Recognition of a Flavobacterium DUF4878 protein by a helical minibinder

The target was a DUF4878 domain-containing protein from Flavobacterium, possibly represented here by a single domain. Its site was a largely nonpolar helical surface, rich in methionine and phenylalanine and bordered by strands and by loops bearing charged residues.

Target sequence: MKQLKLAALALVLSLSLSSCSGNGPEDTAKKFIEYTNQGKFSKAKELSTDKTAAMLGMAEGFAQGKMEEMKEKNKDVKVEITSSEVNEDKATVKFKLTGGENTSGSENQLNLVKVDGEWKVDMNKEGAR

The starting binder, 92 residues in three helices, had this sequence: SEVEEMLEELEKLVKILAEIVYDTIENGDFSDEVEDEIMDLTRKMKKMVRKIKKELEKGKDSMSEEKFEEDKERLEELQDEIIKLIMQYIQN

Modelled complex:
Amino acid sequence: MKQLKLAALALVLSLSLSSCSGNGPEDTAKKFIEYTNQGKFSKAKELSTDKTAAMLGMAEGFAQGKMEEMKEKNKDVKVEITSSEVNEDKATVKFKLTGGENTSGSENQLNLVKVDGEWKVDMNKEGAR
Amino acid sequence: SEVEEMLEELEKLVKILAEIVYDTIENGDFSDEVEDEIMDLTRKMKKMVRKIKKELEKGKDSMSEEKFEEDKERLEELQDEIIKLIMQYIQN
């Protein structure tokens, strides 16, 4: 009886881990970039660590009254993931923007960390001063 | 008026910016180098906002419709520049 309960628990845990896999760092990065291009800073904050969210709060403050314009200016922008690297709970996603009016095609980078099973955009965590 | 409303919104943005930057620096785990970069960005933003206020105040006194639209476009350009600087900082 204990072996059957342990086997059932292990099966449930395996299914839960599969269900909790969630979006990968590339998907988080792509959504973050799409949200910020559209002026959706509140949604981008949900994909971010606290430090990154604070910087987005500054951007949101200056974007007041311009969010519809940003959406229109960036409506044709495409996000192309060019590479990604994952090392345990950290990721680096490289990307470029194409198709829009002000896209350079230059390669850019986002750093991400996994927090409580979710990939969050991180602005570069450095040690305490 | 519309100009006075813009000036009021700029004052609110400056206050919000100052509070956010202060809280970010006081409570963050940033290195001295990153903290200095945040402070420099803040100085640039304050300078741009002060410049926008001066432009709007000049237009208020002798404004034609054409000059008002030019000042409005300049305000929007400065806002775009500030947002771009912030996003470049995050994406680097």
């Amino acid at each position: 009886m204990k072996q059957l309960k342990l086997a059932a628990l292990a099966l449930v845990l395996s299914l839960s881990l599969s269900s909790c896999s969630g979006n990968g760092p590339e998907d988080t990065a792509k959504k973050f970039i799409e949200y910020t291009n559209q002026g959706k800073f509140s949604k981008a904050k949900e994909l971010s660590t606290d430090k990154t969210a604070a910087m987005l709060g500054m951007a949101e403050g200056f974007a007041q009254g311009k969010m519809e314009e940003m959406k229109e200016k960036n409506k044709d922008v495409k996000v192309e993931i060019t590479s990604s690297e994952v090392n345990e709970d950290k990721a680096t996603v490289k990307f470029k923007l194409t198709g829009g009016e002000n896209t350079s095609g230059s390669e850019n980078q986002l750093n991400l960390v996994k927090v409580d099973g979710e990939w969050k955009v991180d602005m570069n965590k450095e040690g305490a001063r | 008026s519309e100009v006075e409303e813009m000036l009021e919104e700029l004052e609110k943005l400056v206050k919000i910016l100052a509070e956010i930057v202060y809280d970010t620096i006081e409570n963050g785990d940033f290195s001295d180098e990153v903290e200095d970069e945040i402070m420099d960005l803040t100085r640039k933003m304050k300078k741009m906002v002060r410049k926008i206020k001066k432009e709007l105040e000049k237009g208020k006194d002798s404004m034609s419709e054409e000059k008002f639209e030019e000042d409005k476009e300049r305000l929007e350009e400065l806002q775009d520049e500030i947002i771009k600087l912030i996003m470049q900082y995050i994406q680097n």

None of these binders was made or assayed; all structures and binding effects were computed.

At the start, the binder's third helix supplied most of the interface. Its Ile82 and Ile83 lay against target Phe62, Ile86 against Met55, Met58 and Ala59, and Ile90 among Phe32, Thr52, Met55 and Leu56. Binder Asp80 formed a salt bridge with target Lys66.

The first design combined Met87Arg and Tyr89Phe in the third helix, and scored far below the starting binder. Met87 had rested on target Phe32 and Thr36, and Tyr89 on target Met55; afterwards, the binder could not be placed reliably. A charged arginine may have suited that mostly nonpolar patch poorly, although the two effects could not be separated.

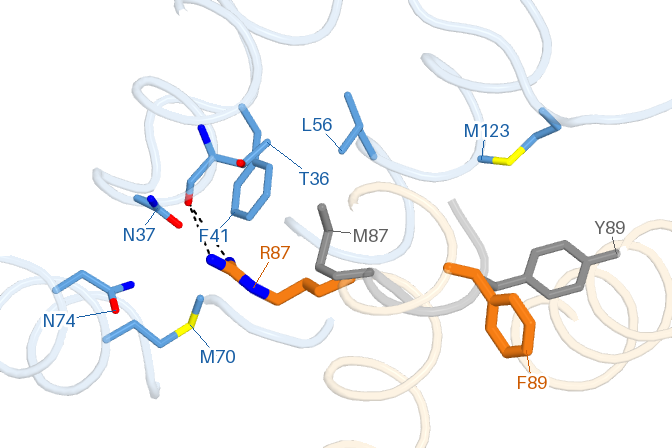
Met87Arg and Tyr89Phe are shown near target Thr36, Phe41, Leu56 and Met123, with old side chains gray, new ones orange and target residues blue. Throughout, dashed lines are the polar contacts of just the one model drawn; the discussion ignores those that don't recur across predictions.

With Leu17Met and Ile90His, the modelled interaction became much weaker, and no dependable pose emerged. Leu17, in the first helix, had touched target Phe62, while Ile90 had occupied the hydrophobic pocket by target Phe32 and Leu56. Methionine preserves nonpolar character, so the flat, polar ring of histidine seemed the likelier difficulty.

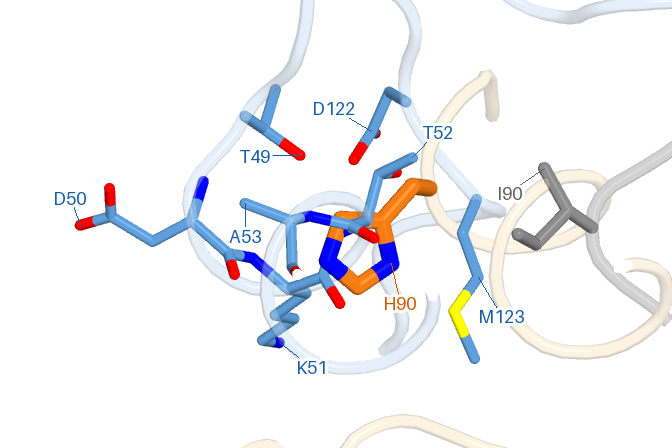
Ile90His is overlaid on the earlier pose, near target Lys51, Thr52 and Met123.

A design carrying Leu13Phe, Phe30Tyr and Ile90Gln also underperformed badly in silico, leaving its position on the target uncertain. Leu13 had made no lasting contact, and Phe30, in a loop, had leaned on target Met123. Burying a glutamine amide in place of Ile90 could have cost hydration without supplying hydrogen-bond partners, but either aromatic substitution might have contributed.

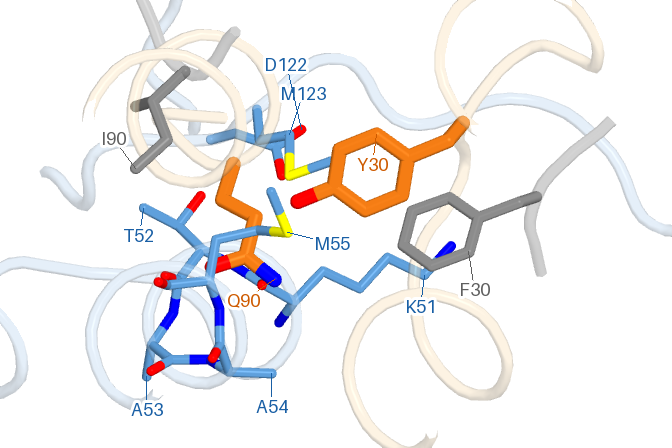
Ile90Gln and Phe30Tyr are overlaid on the earlier pose, with target Lys51, Thr52, Met55 and Met123.

Leu13Ile, Leu17Met and Ser31Asn together left predicted binding essentially unchanged. Ile13 now reached target Gln64, and Met17 kept the contact with target Phe62 while adding Gly61. Asn31, like the serine, only grazed the target loop around Glu126. These conservative changes appeared to be tolerated, but the extra contacts brought no evident benefit, and the starting binder remained the best design so far.

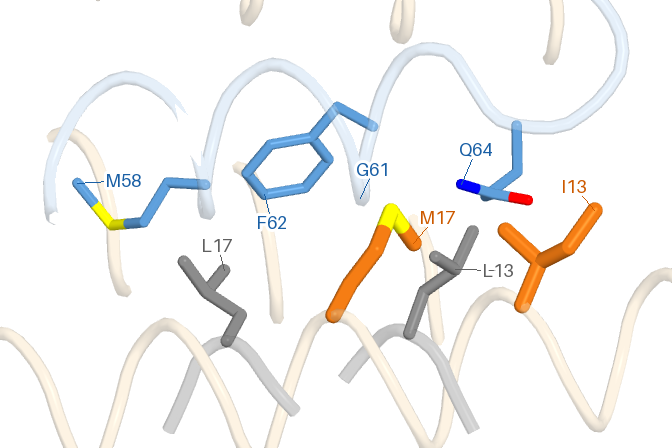
Leu17Met and Leu13Ile are shown beside target Met58, Gly61, Phe62 and Gln64.

The next design, with Asp29His and Ile90Val, was predicted to bind far more weakly and had no trustworthy pose. Asp29, a loop residue, had only brushed target Lys51 and Glu126. Valine is one carbon shorter than isoleucine and may have underfilled the pocket at target Phe32 and Leu56, though removing the aspartate's charge could also have mattered.

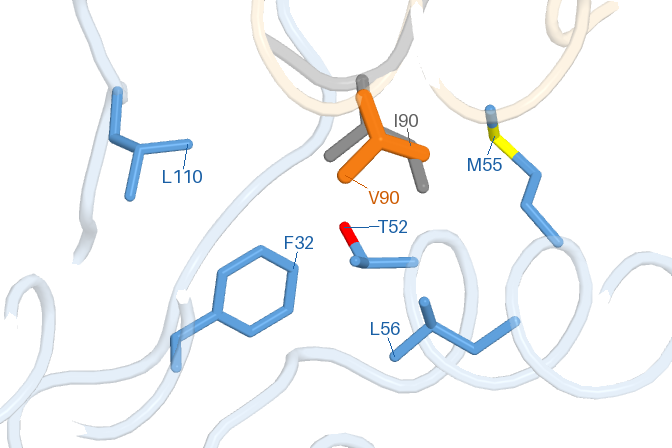
Ile90Val is shown among target Phe32, Thr52, Met55, Leu56 and Leu110.

Pairing Asp61Gly with Gln91Glu gave a design that scored far below the start. Asp61, in the second helix, had no persistent target contact, whereas Gln91 had lain against target Leu110. The new complex was too uncertain to interpret. Glycine can loosen a helix, and glutamate would put a charge beside a nonpolar side chain, so either was a plausible cause.

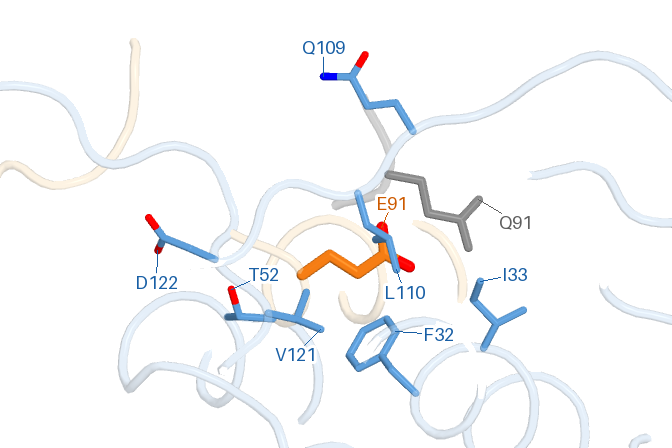
Gln91Glu is overlaid on the earlier pose, near target Gln109, Leu110 and Asp122.

Leu17Asn, Met45Arg and Ile90Asp greatly weakened the modelled interaction, and no convincing pose remained. Leu17 and Met45 had both contacted target Phe62, and Ile90 had sat in its pocket. Each substitution replaced a hydrophobic contact with a polar or charged group, which probably made the surface harder to bury.

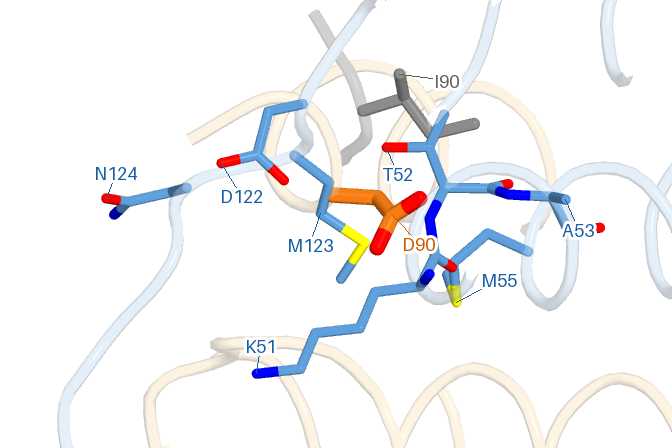
Ile90Asp is overlaid on the earlier pose, near target Lys51, Thr52, Met55 and Asp122.

A design with Asp32Lys and Glu65Lys outperformed the starting binder in silico and became the best design so far. Neither position, in the second and third helices respectively, touched the target consistently before or after. Elsewhere, binder Asp29 gained a backbone hydrogen bond to target Lys51. Reversing two charges made this acidic binder less negative, which may have helped, but direct contacts did not explain the gain. Both lysines were carried forward.

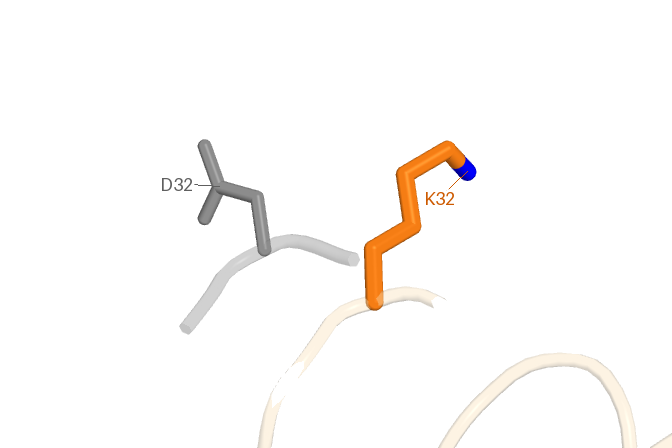
Asp32Lys is shown with the old binder laid onto the new pose and no target residue close enough to draw.

On that background, Thr42His, Ile82Thr and Tyr89Phe were predicted to weaken binding. His42 lost the threonine's faint contact with target Phe62, while Thr82 still touched that ring. Phe89 kept target Met55 and added Met123, but the backbone hydrogen bond from position 89 to target Asn124 disappeared. Binder Val21 and Thr24 also came away from target Met58, and Val21 from Phe62. Poorer nonpolar coverage of this patch was a reasonable explanation.

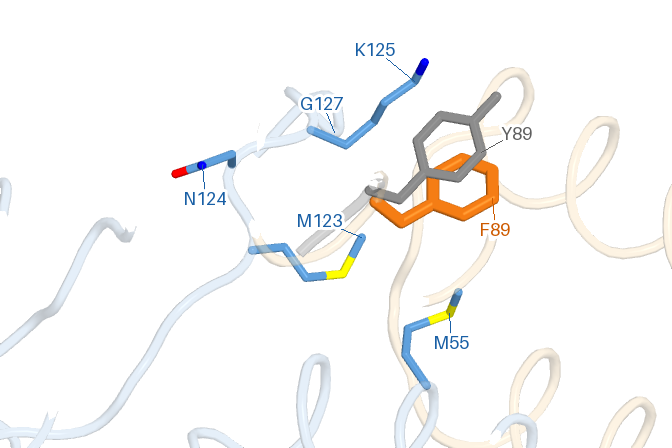
Tyr89Phe is shown with target Met55, Met123, Asn124 and Lys125.

The combination of Leu17Tyr and Gln79Tyr scored below the best design so far. Gln79 had hydrogen-bonded to the backbone of target Phe62 and lain along Lys66; Tyr79 merely rested on Phe62. Position 17 moved from target Phe62 to Met58. Binder Leu10 and Leu13 gained contact with target Phe62, while Val21 and Thr24 lost contacts. The bulky rings apparently rearranged the packing without making up for the lost hydrogen bond.

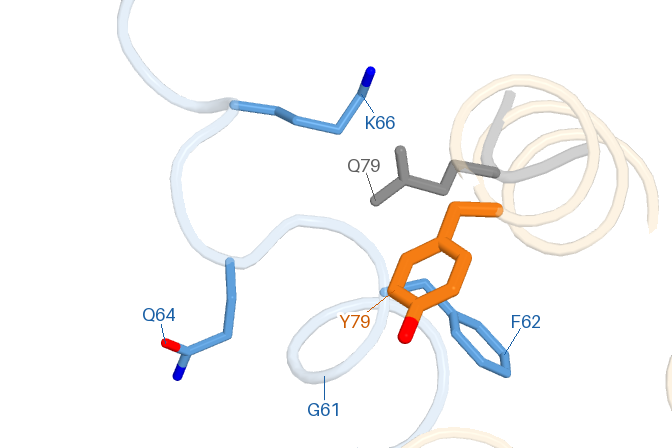
Gln79Tyr is shown beside target Gly61, Phe62, Gln64 and Lys66.

With Ile25Val, Thr42Leu and Ile90Leu, the design underperformed by a wide margin in silico and could not be positioned with confidence. Ile25 had made no steady target contact, and Thr42 had scarcely reached target Phe62. Leucine matches the size of Ile90 but branches farther from the backbone, so it might have fitted the pocket differently. No single substitution could be blamed.

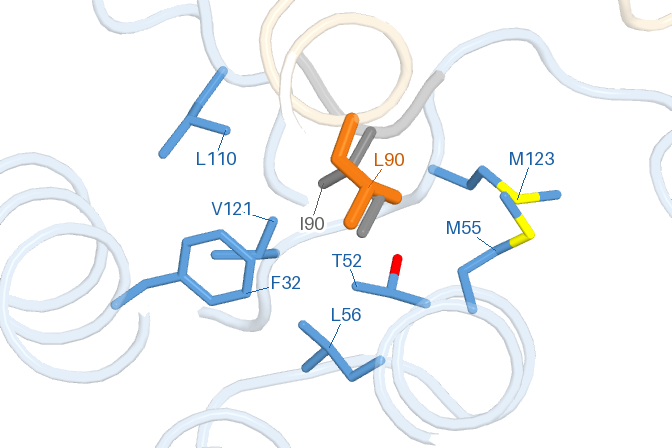
Ile90Leu is shown among target Phe32, Thr52, Met55, Leu56 and Met123.

Ile82Leu and Asn92Ser made the modelled interaction weaker. Leu82 still met target Phe62, and the terminal Ser92 stayed loosely near target Gln109 and Asn124 but no longer Asn108. Farther away, binder Val21, Thr24 and Ile38 lost target Phe62, Ala54 and Met58, respectively. Altered branching at position 82 may have disturbed the neighboring helices, although this was not tested alone.

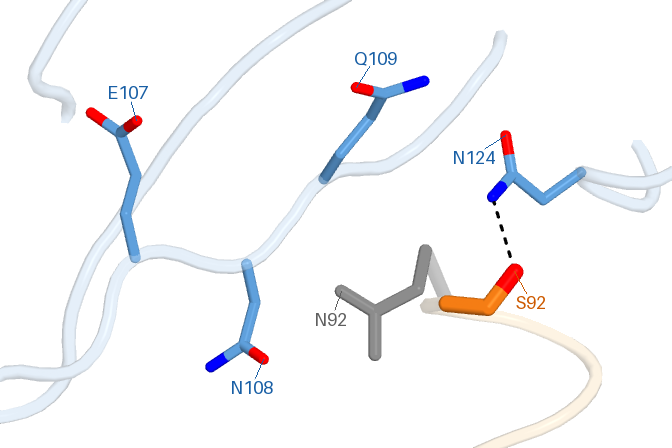
Asn92Ser is shown near target Glu107, Asn108, Gln109 and Asn124.

Gln79Ser with Gln91Glu was predicted to bind much more weakly, and the pose became unreliable. Serine was probably too short to reproduce the Gln79 hydrogen bond to the backbone of target Phe62. In the best design so far, Gln91 lay against target Phe95 and Leu110 and made a backbone hydrogen bond with Asn124, so both substitutions affected interface positions.

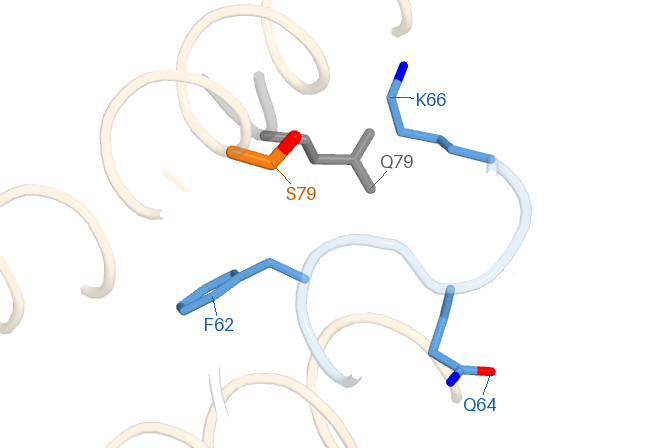
Gln79Ser is overlaid on the earlier pose, beside target Phe62, Gln64 and Lys66.

Tyr89Phe and Ile90Val produced a design that scored far below the best design so far. Phe89 retained target Met55 and the backbone hydrogen bond to Asn124, and added Met123 and Lys125. Val90 kept target Phe32 and Thr52 but lost Met55 and Leu56, consistent with an underfilled pocket, even though binder Met87 now reached Leu56. Binder Val21 and Thr24 lost packing too, and the Asp29 hydrogen bond to target Lys51 vanished.

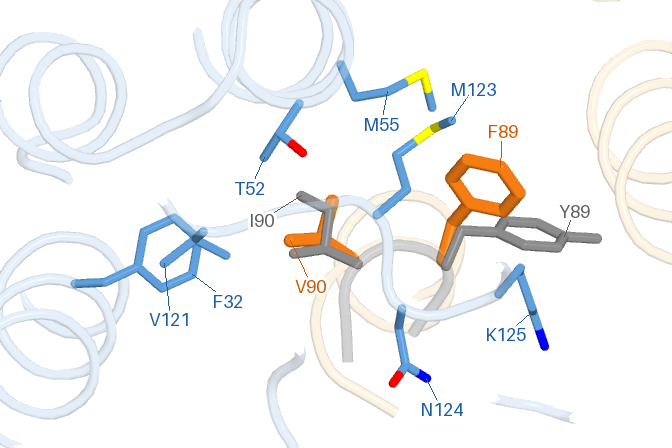
Ile90Val and Tyr89Phe are shown with target Phe32, Thr52, Met55, Met123 and Asn124.

Ile90Leu on its own underperformed in silico. Leucine maintained contact with target Thr52, Met55 and Leu56 but missed Phe32, and binder Phe30 lost its contact with target Lys51. Because the two side chains are isomers of similar hydrophobicity, the result suggested that this pocket discriminated by shape.

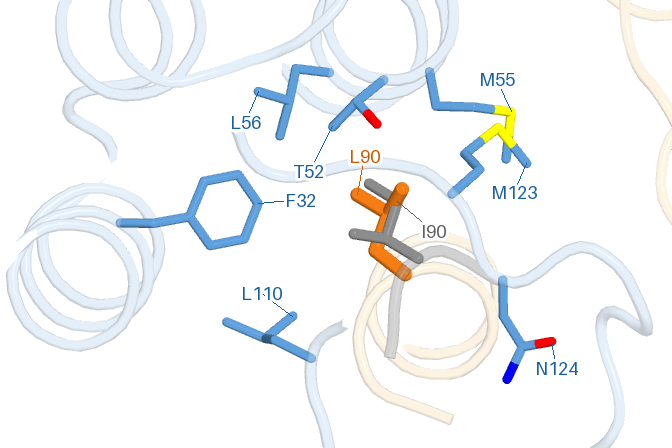
Ile90Leu is shown with target Phe32, Thr52, Met55, Leu56 and Leu110.

As a single substitution, Gln91Glu sharply weakened the modelled interaction and left no credible pose. Glutamate has almost the shape of glutamine and the same backbone, so the likely problem was its negative charge beside target Phe95 and Leu110. This substitution could by itself have accounted for the poor showing of both earlier designs that contained it.

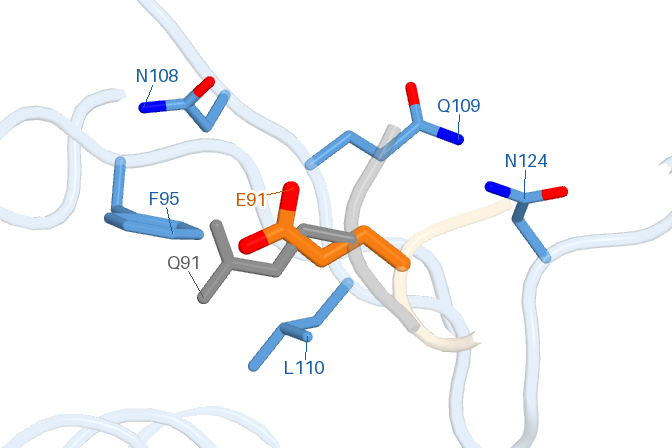
Gln91Glu is overlaid on the earlier pose, near target Phe95, Gln109, Leu110 and Asn124.

The Lys53Arg design scored above the best design so far and replaced it. This second-helix position kept its positive charge and had no sustained target contact with either side chain. The contacts therefore offered no explanation for the improvement.

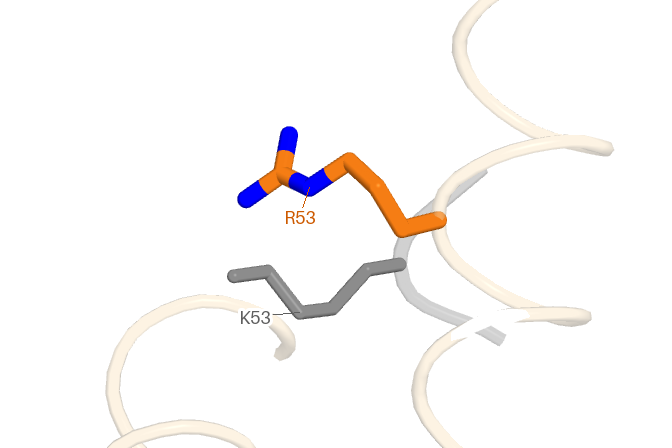
Lys53Arg is shown with the old binder laid onto the new pose and no target residue within drawing range.

Thr42Leu, Met45Ala and Lys46Leu, added together in the second helix, were predicted to give tighter binding and were kept. Thr42 had hardly touched target Phe62, but Leu42 packed against both Met58 and Phe62. Lys46 had no regular contact, whereas Leu46 covered target Met58, Gly61 and Phe62, and the smaller Ala45 still met Phe62. The pose shifted: binder Leu17 and Ile20 left this patch, while Met39 gained target Met55, Phe30 gained Lys125, and Glu35 formed a salt bridge with Lys51. The leucines probably gave the second helix a better hydrophobic face, perhaps with room provided by alanine, but the credit belonged to the group.

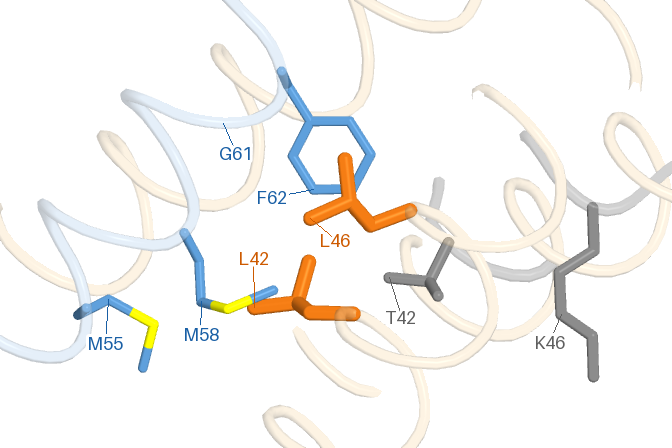
Lys46Leu and Thr42Leu are shown with the old binder laid onto the new pose, beside target Met55, Met58, Gly61 and Phe62.

This design was the best overall. It carried Asp32Lys, Thr42Leu, Met45Ala, Lys46Leu, Lys53Arg and Glu65Lys, had a confidently modelled interface, and far outperformed the starting binder in silico.

Final sequence: SEVEEMLEELEKLVKILAEIVYDTIENGDFSKEVEDEIMDLLRKALKMVRKIRKELEKGKDSMSKEKFEEDKERLEELQDEIIKLIMQYIQN

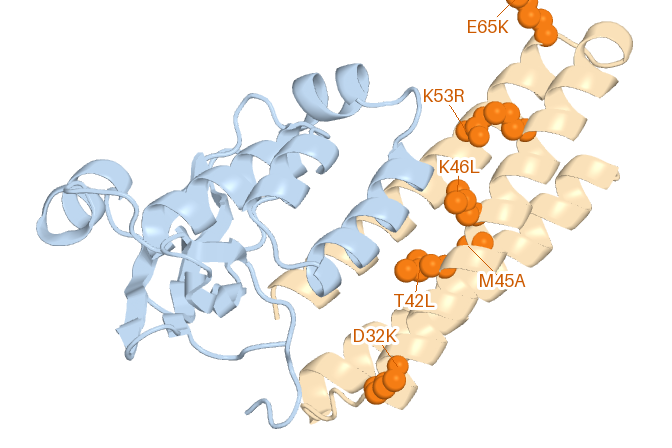
The whole final complex is shown with the target pale blue, the binder pale orange and side chains that differ from the start as orange spheres.

The predictions favored a continuous hydrophobic face over target Met55, Met58 and Phe62, built from binder Met39, Leu42, Ala45, Leu46 and Val49 on the second helix and Ile82, Ile83 and Ile86 on the third. They favored isoleucine at position 90, against target Phe32, Met55 and Leu56, flanked by Met87, Tyr89 and an uncharged Gln91. At the margins, the preferred design had Gln79 hydrogen-bonded to the backbone of target Phe62, and salt bridges from Asp80 to target Lys66 and Glu35 to target Lys51. Its Glu76 and Asp80 still lay near the like-charged target Glu69, an untested possible liability.

The clearest changes to avoid, on these predictions, were a negative charge at position 91 and replacement of Ile90, where even leucine fell short. Designs that altered Gln79 or Ile82, or put polar groups into the hydrophobic face, also fared worse, though always with other substitutions present. Basic residues at positions 32, 53 and 65 were favored for reasons the interface did not reveal.